An arginine is the most distinctive feature of this site: a long, positively charged side chain on a helix, with serines, a glycine and a leucine close by. The target is a DNA-binding transcriptional regulator of the MarR family, from the Terrabacteria group.

Target sequence: MTDATDPTGLVDGLVQLSFRVQAELADVAAEHGLSVVQTRMLGILRDREPLMRELAEHLGLDRSSTSGLVDRAERRGLVRRSPSTRDGRAVQVALTDAGREIARAGEAEIERRVRALTTALDDDGRAELARLAAAVVDEDAPPETHPPRRRARPLDSKNQGPSSTSRRTGAGQASDAG

The binder is a small protein of two helices joined by a loop.

Starting design: GAKEFIGIMKVLYNAVEDAYFLVDYLKERDKEFGISAEELNKMEKILDKIEAILDKALAEFKEEQKRQQ

Co-folded model of the target and the binder:
Amino acid sequence: MTDATDPTGLVDGLVQLSFRVQAELADVAAEHGLSVVQTRMLGILRDREPLMRELAEHLGLDRSSTSGLVDRAERRGLVRRSPSTRDGRAVQVALTDAGREIARAGEAEIERRVRALTTALDDDGRAELARLAAAVVDEDAPPETHPPRRRARPLDSKNQGPSSTSRRTGAGQASDAG
Amino acid sequence: GAKEFIGIMKVLYNAVEDAYFLVDYLKERDKEFGISAEELNKMEKILDKIEAILDKALAEFKEEQKRQQ
């Protein structure tokens, strides 16, 4: 009964890994003059041009916080709103050339630093960890932090967590930082 | 040192973003909290100035790092 609730320290492991990864993300973000949330947004936009609503869901933010985040990034020349002719006439958010450059540089730095955290693993171990992490997150499905989870932020390895760089979820529910 | 500086900068950039989120939230809720749109715009402009100061400090830090190798 209670023995089935913590198979081999899973929760502690996830929490500790989350702290270490978030610390690296925050350092890289600061080196580029960005918040962690801005950095996560640029990372999402590197691979896709989501609708504003989809972006909010990926970031775990409400609509006004997401719109404000995009507005500020637009003022800095990192993103822009653009019409989407492929999905009808919806408006999408996309990186500018400058935003792509920062996102590429930041991702490369993050990869280097996070890989350095995993020196005890070989390439097969890292690949398996990546596969398992993807299975937990399920990037192709609605976030589990969708409406039913907006109340609290348990140990979701996002913002407003226990660590220093967490953001409050009142303005936008924390997401899978990291 | 350099590590302490980056540690401070990450705290400041994230604090500024949180303050922006609060301003965004309040702008949508009318004046329920007794803060006018004009006051909220003033707060946003102050945050813009703070961010510019942080950007300048970061740029100067990077320049100093290049000098020291």
């Amino acid at each position: 009964m209670t023995d089935a609730t913590d198979p081999t320290g899973l929760v502690d492991g996830l929490v500790q890994l989350s702290f270490r990864v978030q610390a690296e993300l925050a350092d890289v973000a600061a080196e580029h003059g960005l918040s962690v949330v801005q950095t996560r947004m640029l990372g999402i936009l590197r691979d896709r041009e989501p609708l504003m609503r989809e972006l909010a869901e990926h970031l775990g933010l409400d609509r006004s916080s997401t719109s404000g985040l995009v507005d500020r990034a637009e003022r800095r020349g990192l993103v822009r709103r653009s019409p989407s002719t492929r999905d009808g006439r919806a408006v999408q958010v996309a990186l500018t050339d400058a935003g792509r450059e920062i996102a590429r540089a930041g991702e490369a730095e993050i990869e280097r630093r996070v890989r350095a955290l995993t020196t005890a693993l070989d390439d097969d171990g890292r690949a398996e960890l990546a596969r398992l992490a993807a299975a937990v997150v399920d990037e192709d499905a609605p976030p589990e932090t969708h409406p039913p989870r907006r109340r609290a932020r348990p140990l979701d390895s996002k913002n407003q967590g226990p660590s220093s760089t967490s953001r409050r979820t009142g303005a936008g529910q924390a997401s899978d930082a990291g | 040192g350099a590590k302490e500086f980056i540690g401070i900068m990450k705290v400041l950039y994230n604090a500024v973003e949180d303050a922006y989120f609060l301003v965004d939230y309040l702008k949508e809720r009318d004046k329920e909290f007794g803060i006018s749109a004009e006051e909220l715009n003033k707060m946003e402009k102050i945050l813009d100035k703070i961010e510019a100061i942080l950007d300048k400090a970061l740029a100067e830090f990077k320049e100093e790092q290049k000098r020291q190798q």

The arginine is the target's Arg72. In the starting design, the binder's Glu17 and Asp24 both form salt bridges with it. Nearby, the binder's Phe21 packs against the target's Val37, Leu61, Ser65 and Leu69. Further along, the binder's Ile6, Lys10 and Tyr13 face the target helix that carries Ala26, Asp27, Ala30 and Glu31. Structures and outcomes alike are computed by a prediction model; no experiment has checked them.

Each step changes the best design so far, and is compared with it.

The first step makes two changes to helix 1: asparagine 14 to leucine and tyrosine 25 to phenylalanine. Asn14 packs on the target's Ser35, and its side chain hydrogen-bonds to the backbone of Val36; Tyr25 only grazes Ser64. What happens to binding?

Prediction: binding is weaker, and the best design so far stays as it is. The model gives no dependable placement for the changed binder, so new contacts can't be read. Leucine's side chain cannot hydrogen-bond, which may be part of the cost, but the two changes are not separated.

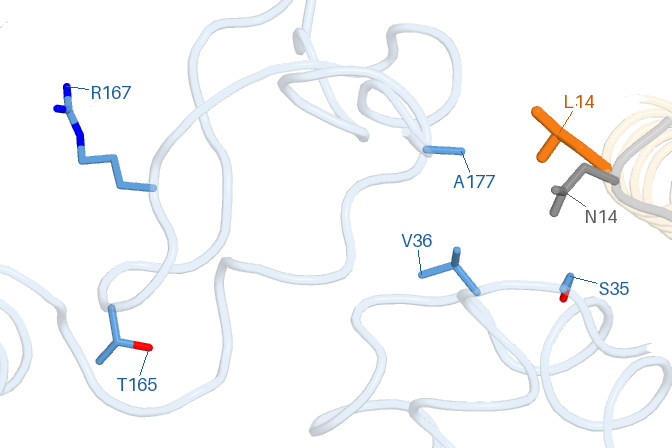
Asparagine 14 to leucine, with the old side chain gray, the new one orange and target residues, including Ser35 and Val36, blue. Throughout, dashed lines are the polar contacts of just the one model drawn; some don't hold up in repeat predictions, and the text doesn't count them.

Suppose isoleucine 6 becomes valine, tyrosine 13 serine and glutamate 28 alanine. Ile6 packs on the target's Asp27 and Glu31, Tyr13 on Ala30 and Gly33, and Glu28, in the loop, on Ser64. Does the interface tolerate all three?

Prediction: affinity is much lower, and none of the changes is kept. Again the placement is unreliable. All three new side chains are smaller, so lost packing is a plausible reason, though the blame can't be divided.

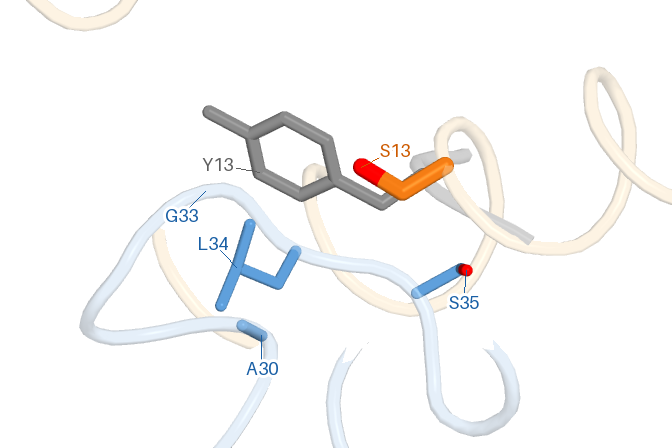
Tyrosine 13 to serine, beside the target's Ala30, Gly33, Leu34 and Ser35.

The next step combines aspartate 24 to glutamate, tyrosine 25 to methionine and leucine 58 to methionine. Asp24 holds its salt bridge with the target's Arg72, Tyr25 lies near Ser64, and Leu58, on helix 2, makes slight contact with the stretch from Ala30 to Gly33. Is this a better binder?

Prediction: it is expected to be a much weaker one, and the best design so far is retained. With no trustworthy pose, the contacts offer no explanation. Glutamate keeps the negative charge of aspartate but is longer, so charge alone may not be enough here.

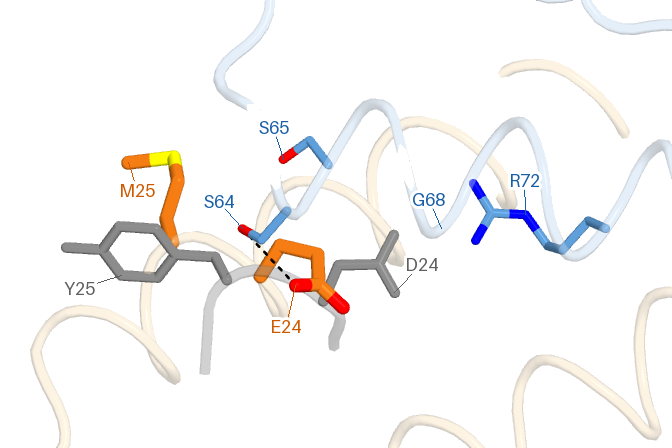
Aspartate 24 to glutamate and tyrosine 25 to methionine, near the target's Ser64, Ser65, Gly68 and Arg72.

Now phenylalanine 21 changes to leucine, and aspartate 55 to asparagine. Phe21 has the broad packing described above; Asp55, on helix 2, just reaches the target's Gly33. Does the smaller side chain at 21 cost anything?

Prediction: binding is stronger, and both changes are carried forward. Leu21 packs on the target's Leu61 and Ser65, while its backbone hydrogen-bonds to Ser65. Asn55 touches Gly33 as lightly as before. A compact nonpolar side chain may fit this patch better than a bulky ring, but the pair was not tested apart.

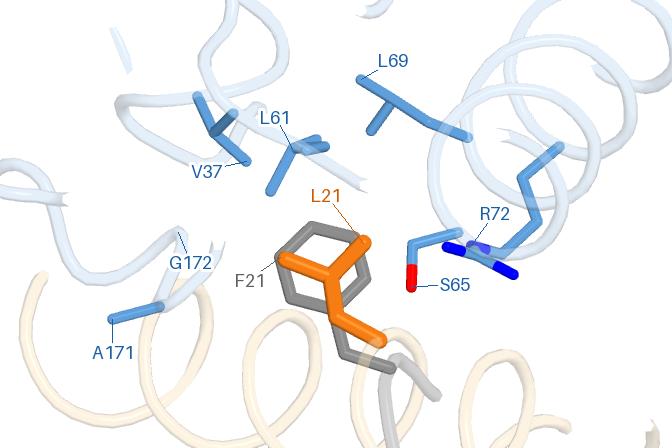
Phenylalanine 21 to leucine, around the target's Val37, Leu61, Ser65 and Leu69.

What if tyrosine 13 alone becomes glutamate? In the best design so far, Tyr13 packs on the target's Ala30, Gly33 and Leu34.

Prediction: affinity is lower, so tyrosine stays. Glu13 packs only on Gly33, the pose shifts, and two contacts elsewhere disappear: Ile6 with Asp27, and Glu17's hydrogen bond to Ser35. The likely reason is that a charged side chain is a poor partner for nonpolar Ala30 and Leu34.

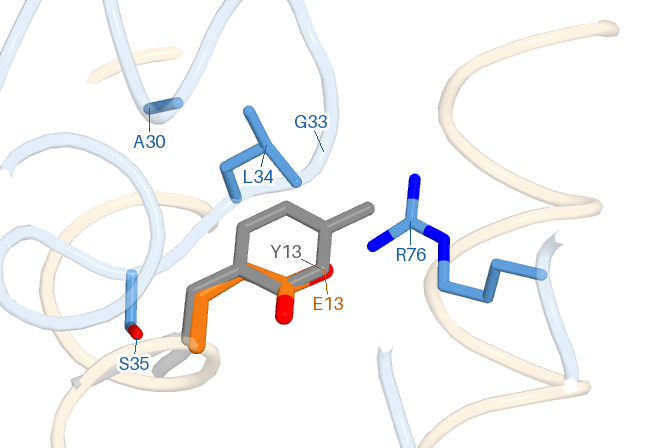
Tyrosine 13 to glutamate, beside the target's Ala30, Gly33, Leu34 and Ser35.

Three changes come together next: lysine 10 to leucine, leucine 21 to alanine and aspartate 24 to isoleucine. Lys10 packs on the target's Ala26 and Asp27 and forms a salt bridge with Asp27. Leu21 has the contacts just gained. Asp24 pairs with Arg72, packs on Ser65, and hydrogen-bonds through its backbone to Ser64. Can more nonpolar surface make up for the lost charges?

Prediction: binding is greatly reduced, and the best design so far is unchanged. The model finds no convincing pose. Two charged groups and some of the packing bulk at 21 go at once, any of which could matter.

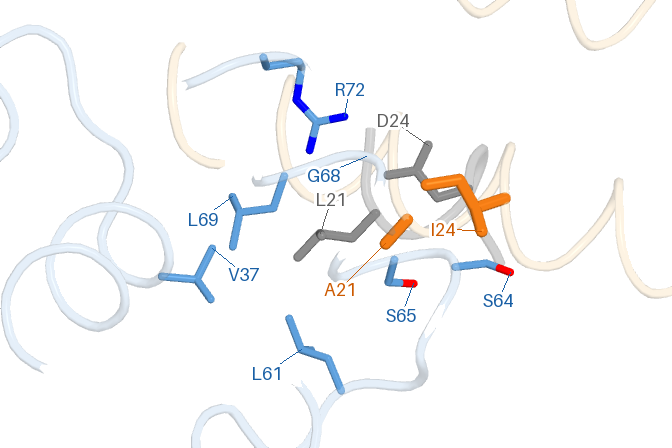
Leucine 21 to alanine and aspartate 24 to isoleucine, near the target's Leu61, Ser64, Ser65 and Arg72.

Consider asparagine 14 to aspartate with glutamate 38 to proline. Asn14 still packs on the target's Ser35 and hydrogen-bonds to the backbone of Val36; Glu38, on helix 2, has no lasting contact with the target. Will the swap pass unnoticed?

Prediction: the result is a weaker binder, and neither change is kept. Asp14 retains both of Asn14's contacts and Pro38 gains none, yet the pose shifts. The listed contacts do not explain the loss.

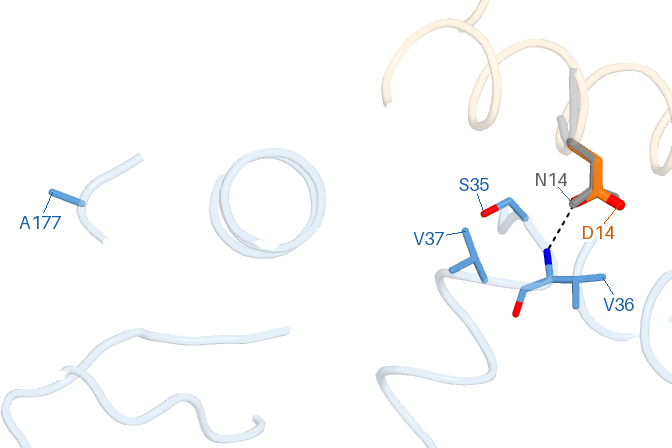
Asparagine 14 to aspartate, near the target's Ser35, Val36 and Val37.

Lysine 10 to alanine is tried alone. Lys10 packs on the target's Ala26 and Asp27 and has its salt bridge with Asp27. How much is that bridge worth?

Prediction: binding is improved without it, and Ala10 joins the best design so far. The new side chain packs on Ala26 only, and the pose shifts. Perhaps a small nonpolar residue sits more easily against Ala26 than a long charged one.

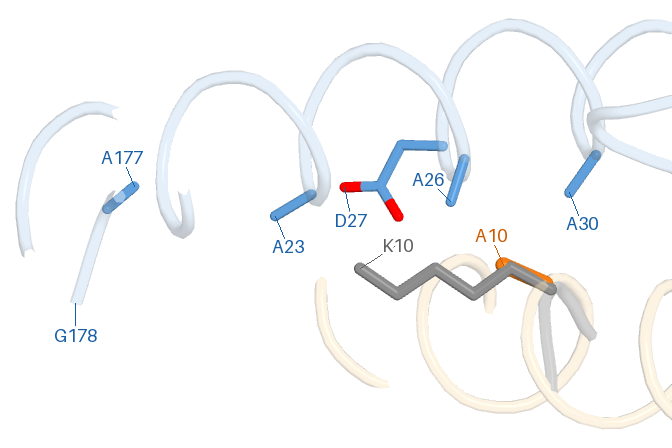
Lysine 10 to alanine, near the target's Ala26, Asp27 and Ala30.

Would a polar ring serve better than leucine on helix 2? Here leucine 58 becomes histidine. Leu58 has slight contact with the target's Ala30, Glu31 and Gly33.

Prediction: affinity is essentially unchanged, and leucine is kept. His58 packs on His32 and Gly33, and its side chain hydrogen-bonds to the backbone of Ala30, Glu31 and Gly33; Ile6 also gains packing on Ala30. These additions may be offset by the cost of burying a polar group.

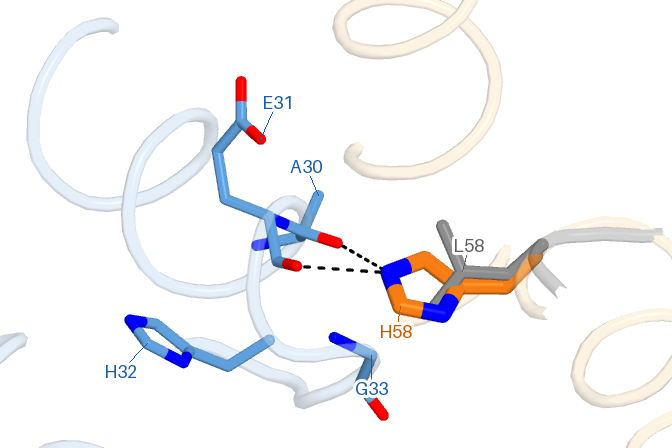
Leucine 58 to histidine, near the target's Ala30, Glu31, His32 and Gly33, with the old binder laid onto the new pose.

Methionine 9 to leucine now comes with aspartate 24 to isoleucine. Met9 lightly touches the target's Ala30; Asp24 has its salt bridge with Arg72, packing on Ser65 and backbone hydrogen bond to Ser64. Which way does binding go?

Prediction: it is weaker, and both changes are dropped. Leu9 touches Ala30 as before. Ile24 packs on Ser64 and Ser65 but cannot pair with Arg72, the likeliest reason for the loss. Glu28 gains a hydrogen bond to Ser64 and Leu58 packs on Glu31, while Glu17 loses its packing on Leu69 and Leu21 its backbone hydrogen bond.

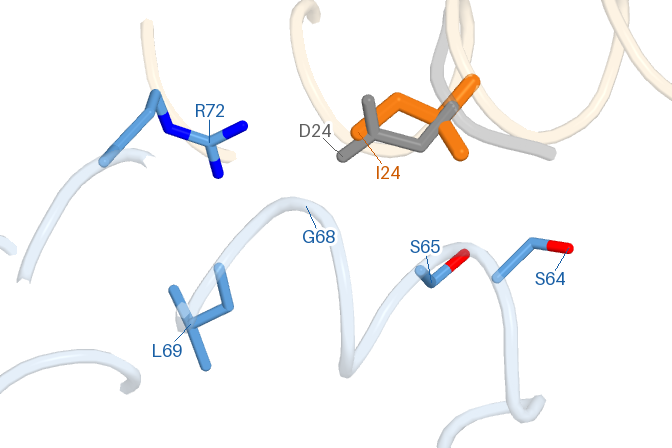
Aspartate 24 to isoleucine, near the target's Ser64, Ser65, Gly68 and Arg72.

The same methionine 9 to leucine change is paired with glutamate 28 to aspartate. Glu28 packs on the target's Ser64. Does a shorter acid matter?

Prediction: binding is about the same, so the best design so far stands. Asp28 hydrogen-bonds to Ser64, and Leu58 packs on Glu31, but Asp24 loses its backbone hydrogen bond to Ser64. The gains and the loss may roughly cancel.

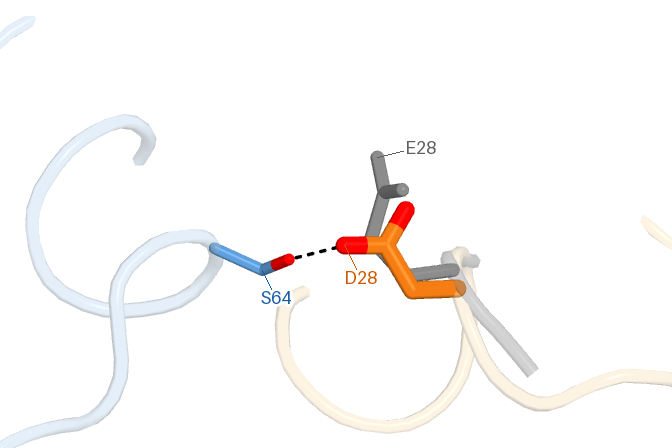
Glutamate 28 to aspartate, beside the target's Ser64.

Methionine 9 to leucine appears once more, with glutamate 28 to proline and aspartate 30 to glutamine. Met9 and Glu28 have the contacts already described; Asp30, also in the loop, has no steady one. What does the loop make of a proline?

Prediction: this is a stronger binder, and all three changes are carried forward. Pro28 still packs on Ser64, Leu9 still brushes Ala30, and Gln30 touches nothing steadily. Asp24 gains packing on Gly68, and Leu58 on Glu31. Proline's stiffness may help to hold the loop in place, though the changes are not isolated.

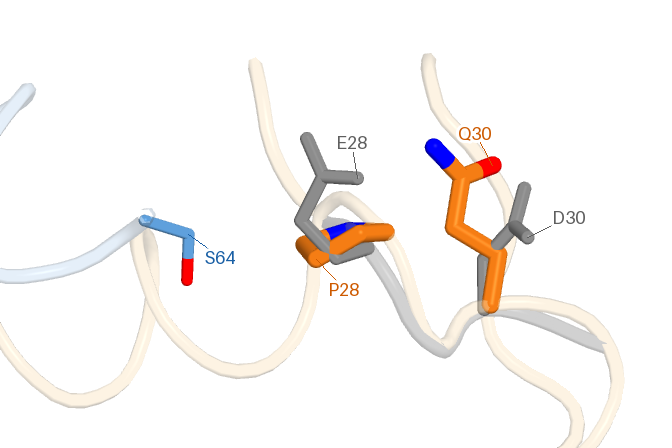
Glutamate 28 to proline and aspartate 30 to glutamine, near the target's Ser64.

Two charges are altered next: isoleucine 6 to lysine and aspartate 24 to asparagine. Ile6 packs on the target's Asp27 and Glu31; Asp24 pairs with Arg72, packs on Ser65 and Gly68, and hydrogen-bonds to Ser64 through its backbone. Is a new salt bridge a fair exchange for an old one?

Prediction: affinity is lower, and neither change is kept. Lys6 does form a salt bridge with Glu31, but lies near the like-charged Arg113. Asn24 hydrogen-bonds to Arg72, without the charge that makes a salt bridge. Lys3 also loses its salt bridge with Asp27, and Tyr13 its packing on Leu34. The weaker pairing with Arg72 probably contributes.

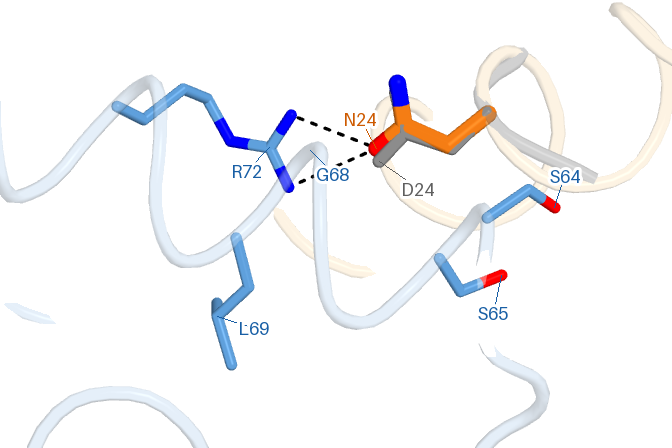
Aspartate 24 to asparagine, near the target's Ser64, Ser65, Gly68 and Arg72.

Phenylalanine 5 to alanine is a single change on helix 1, at a position with no steady contact with the target. Does removing a large ring matter?

Prediction: binding is unchanged, and phenylalanine stays. Ala5 makes no steady contact either, which fits a position outside the interface.

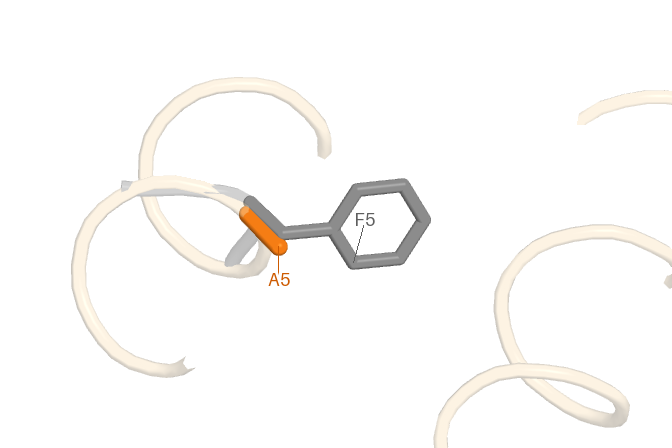
Phenylalanine 5 to alanine, with no target residue close enough to be drawn.

Finally for helix 1 and the loop together: glycine 7 to phenylalanine, aspartate 24 to glutamate and arginine 29 to leucine. Gly7 skims the target's Asp27, Asp24 has the contacts listed above, and Arg29 forms a salt bridge with Asp62. What is the combined effect?

Prediction: it is a much weaker binder, and all three changes are rejected. Phe7 adds little contact. Glu24 hydrogen-bonds to Ser64 and packs on Ser64 and Ser65, but its salt bridge with Arg72 is gone, as is the one between position 29 and Asp62. Lys3 loses Asp27, and Glu17 its packing on Gln38 and Leu69. Losing several charge pairs together is the probable reason.

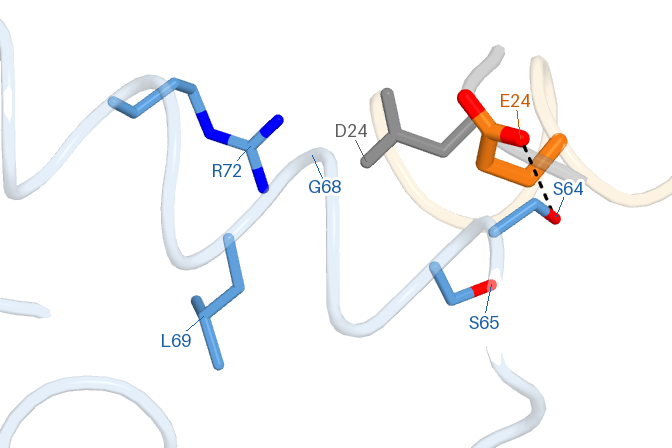
Aspartate 24 to glutamate, near the target's Ser64, Ser65, Gly68 and Arg72.

The overall best is therefore the design with Leu9, Ala10, Leu21, Pro28, Gln30 and Asn55. It is expected to bind much more strongly than the starting design.

Final design: GAKEFIGILAVLYNAVEDAYLLVDYLKPRQKEFGISAEELNKMEKILDKIEAILNKALAEFKEEQKRQQ

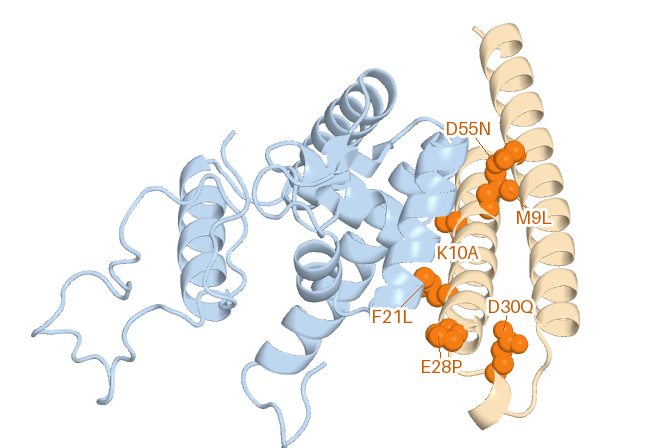
The whole final complex, with the target pale blue, the binder pale orange and the side chains that differ from the start shown as orange spheres.

What does this target want from a binder? The predictions favor acids facing Arg72, supplied by Glu17 and Asp24. Glutamate, isoleucine and asparagine at 24 all appear in weaker designs, always alongside other changes, so aspartate is the safer choice rather than a proven need. Beside it, position 21 favors a mid-sized nonpolar side chain against Leu61 and Ser65: leucine came in with a gain, and alanine went out with a loss, each in company.

Position 13 favors an aromatic side chain against Ala30, Gly33 and Leu34; glutamate alone weakens predicted binding there. Position 10 favors small alanine against Ala26, the clearest gain from a single change. Position 6 seems to favor isoleucine, and position 14 asparagine, with its side chain reaching the backbone of Val36, though their alternatives were only tried in combinations. In the loop, proline at 28 looks favorable, and Arg29 is worth keeping for Asp62.

The things to avoid are a charge against the nonpolar patch at 13, and giving up the partners of Arg72 for extra greasy surface. Nor do added contacts guarantee a gain: histidine 58 makes several and leaves predicted binding where it was.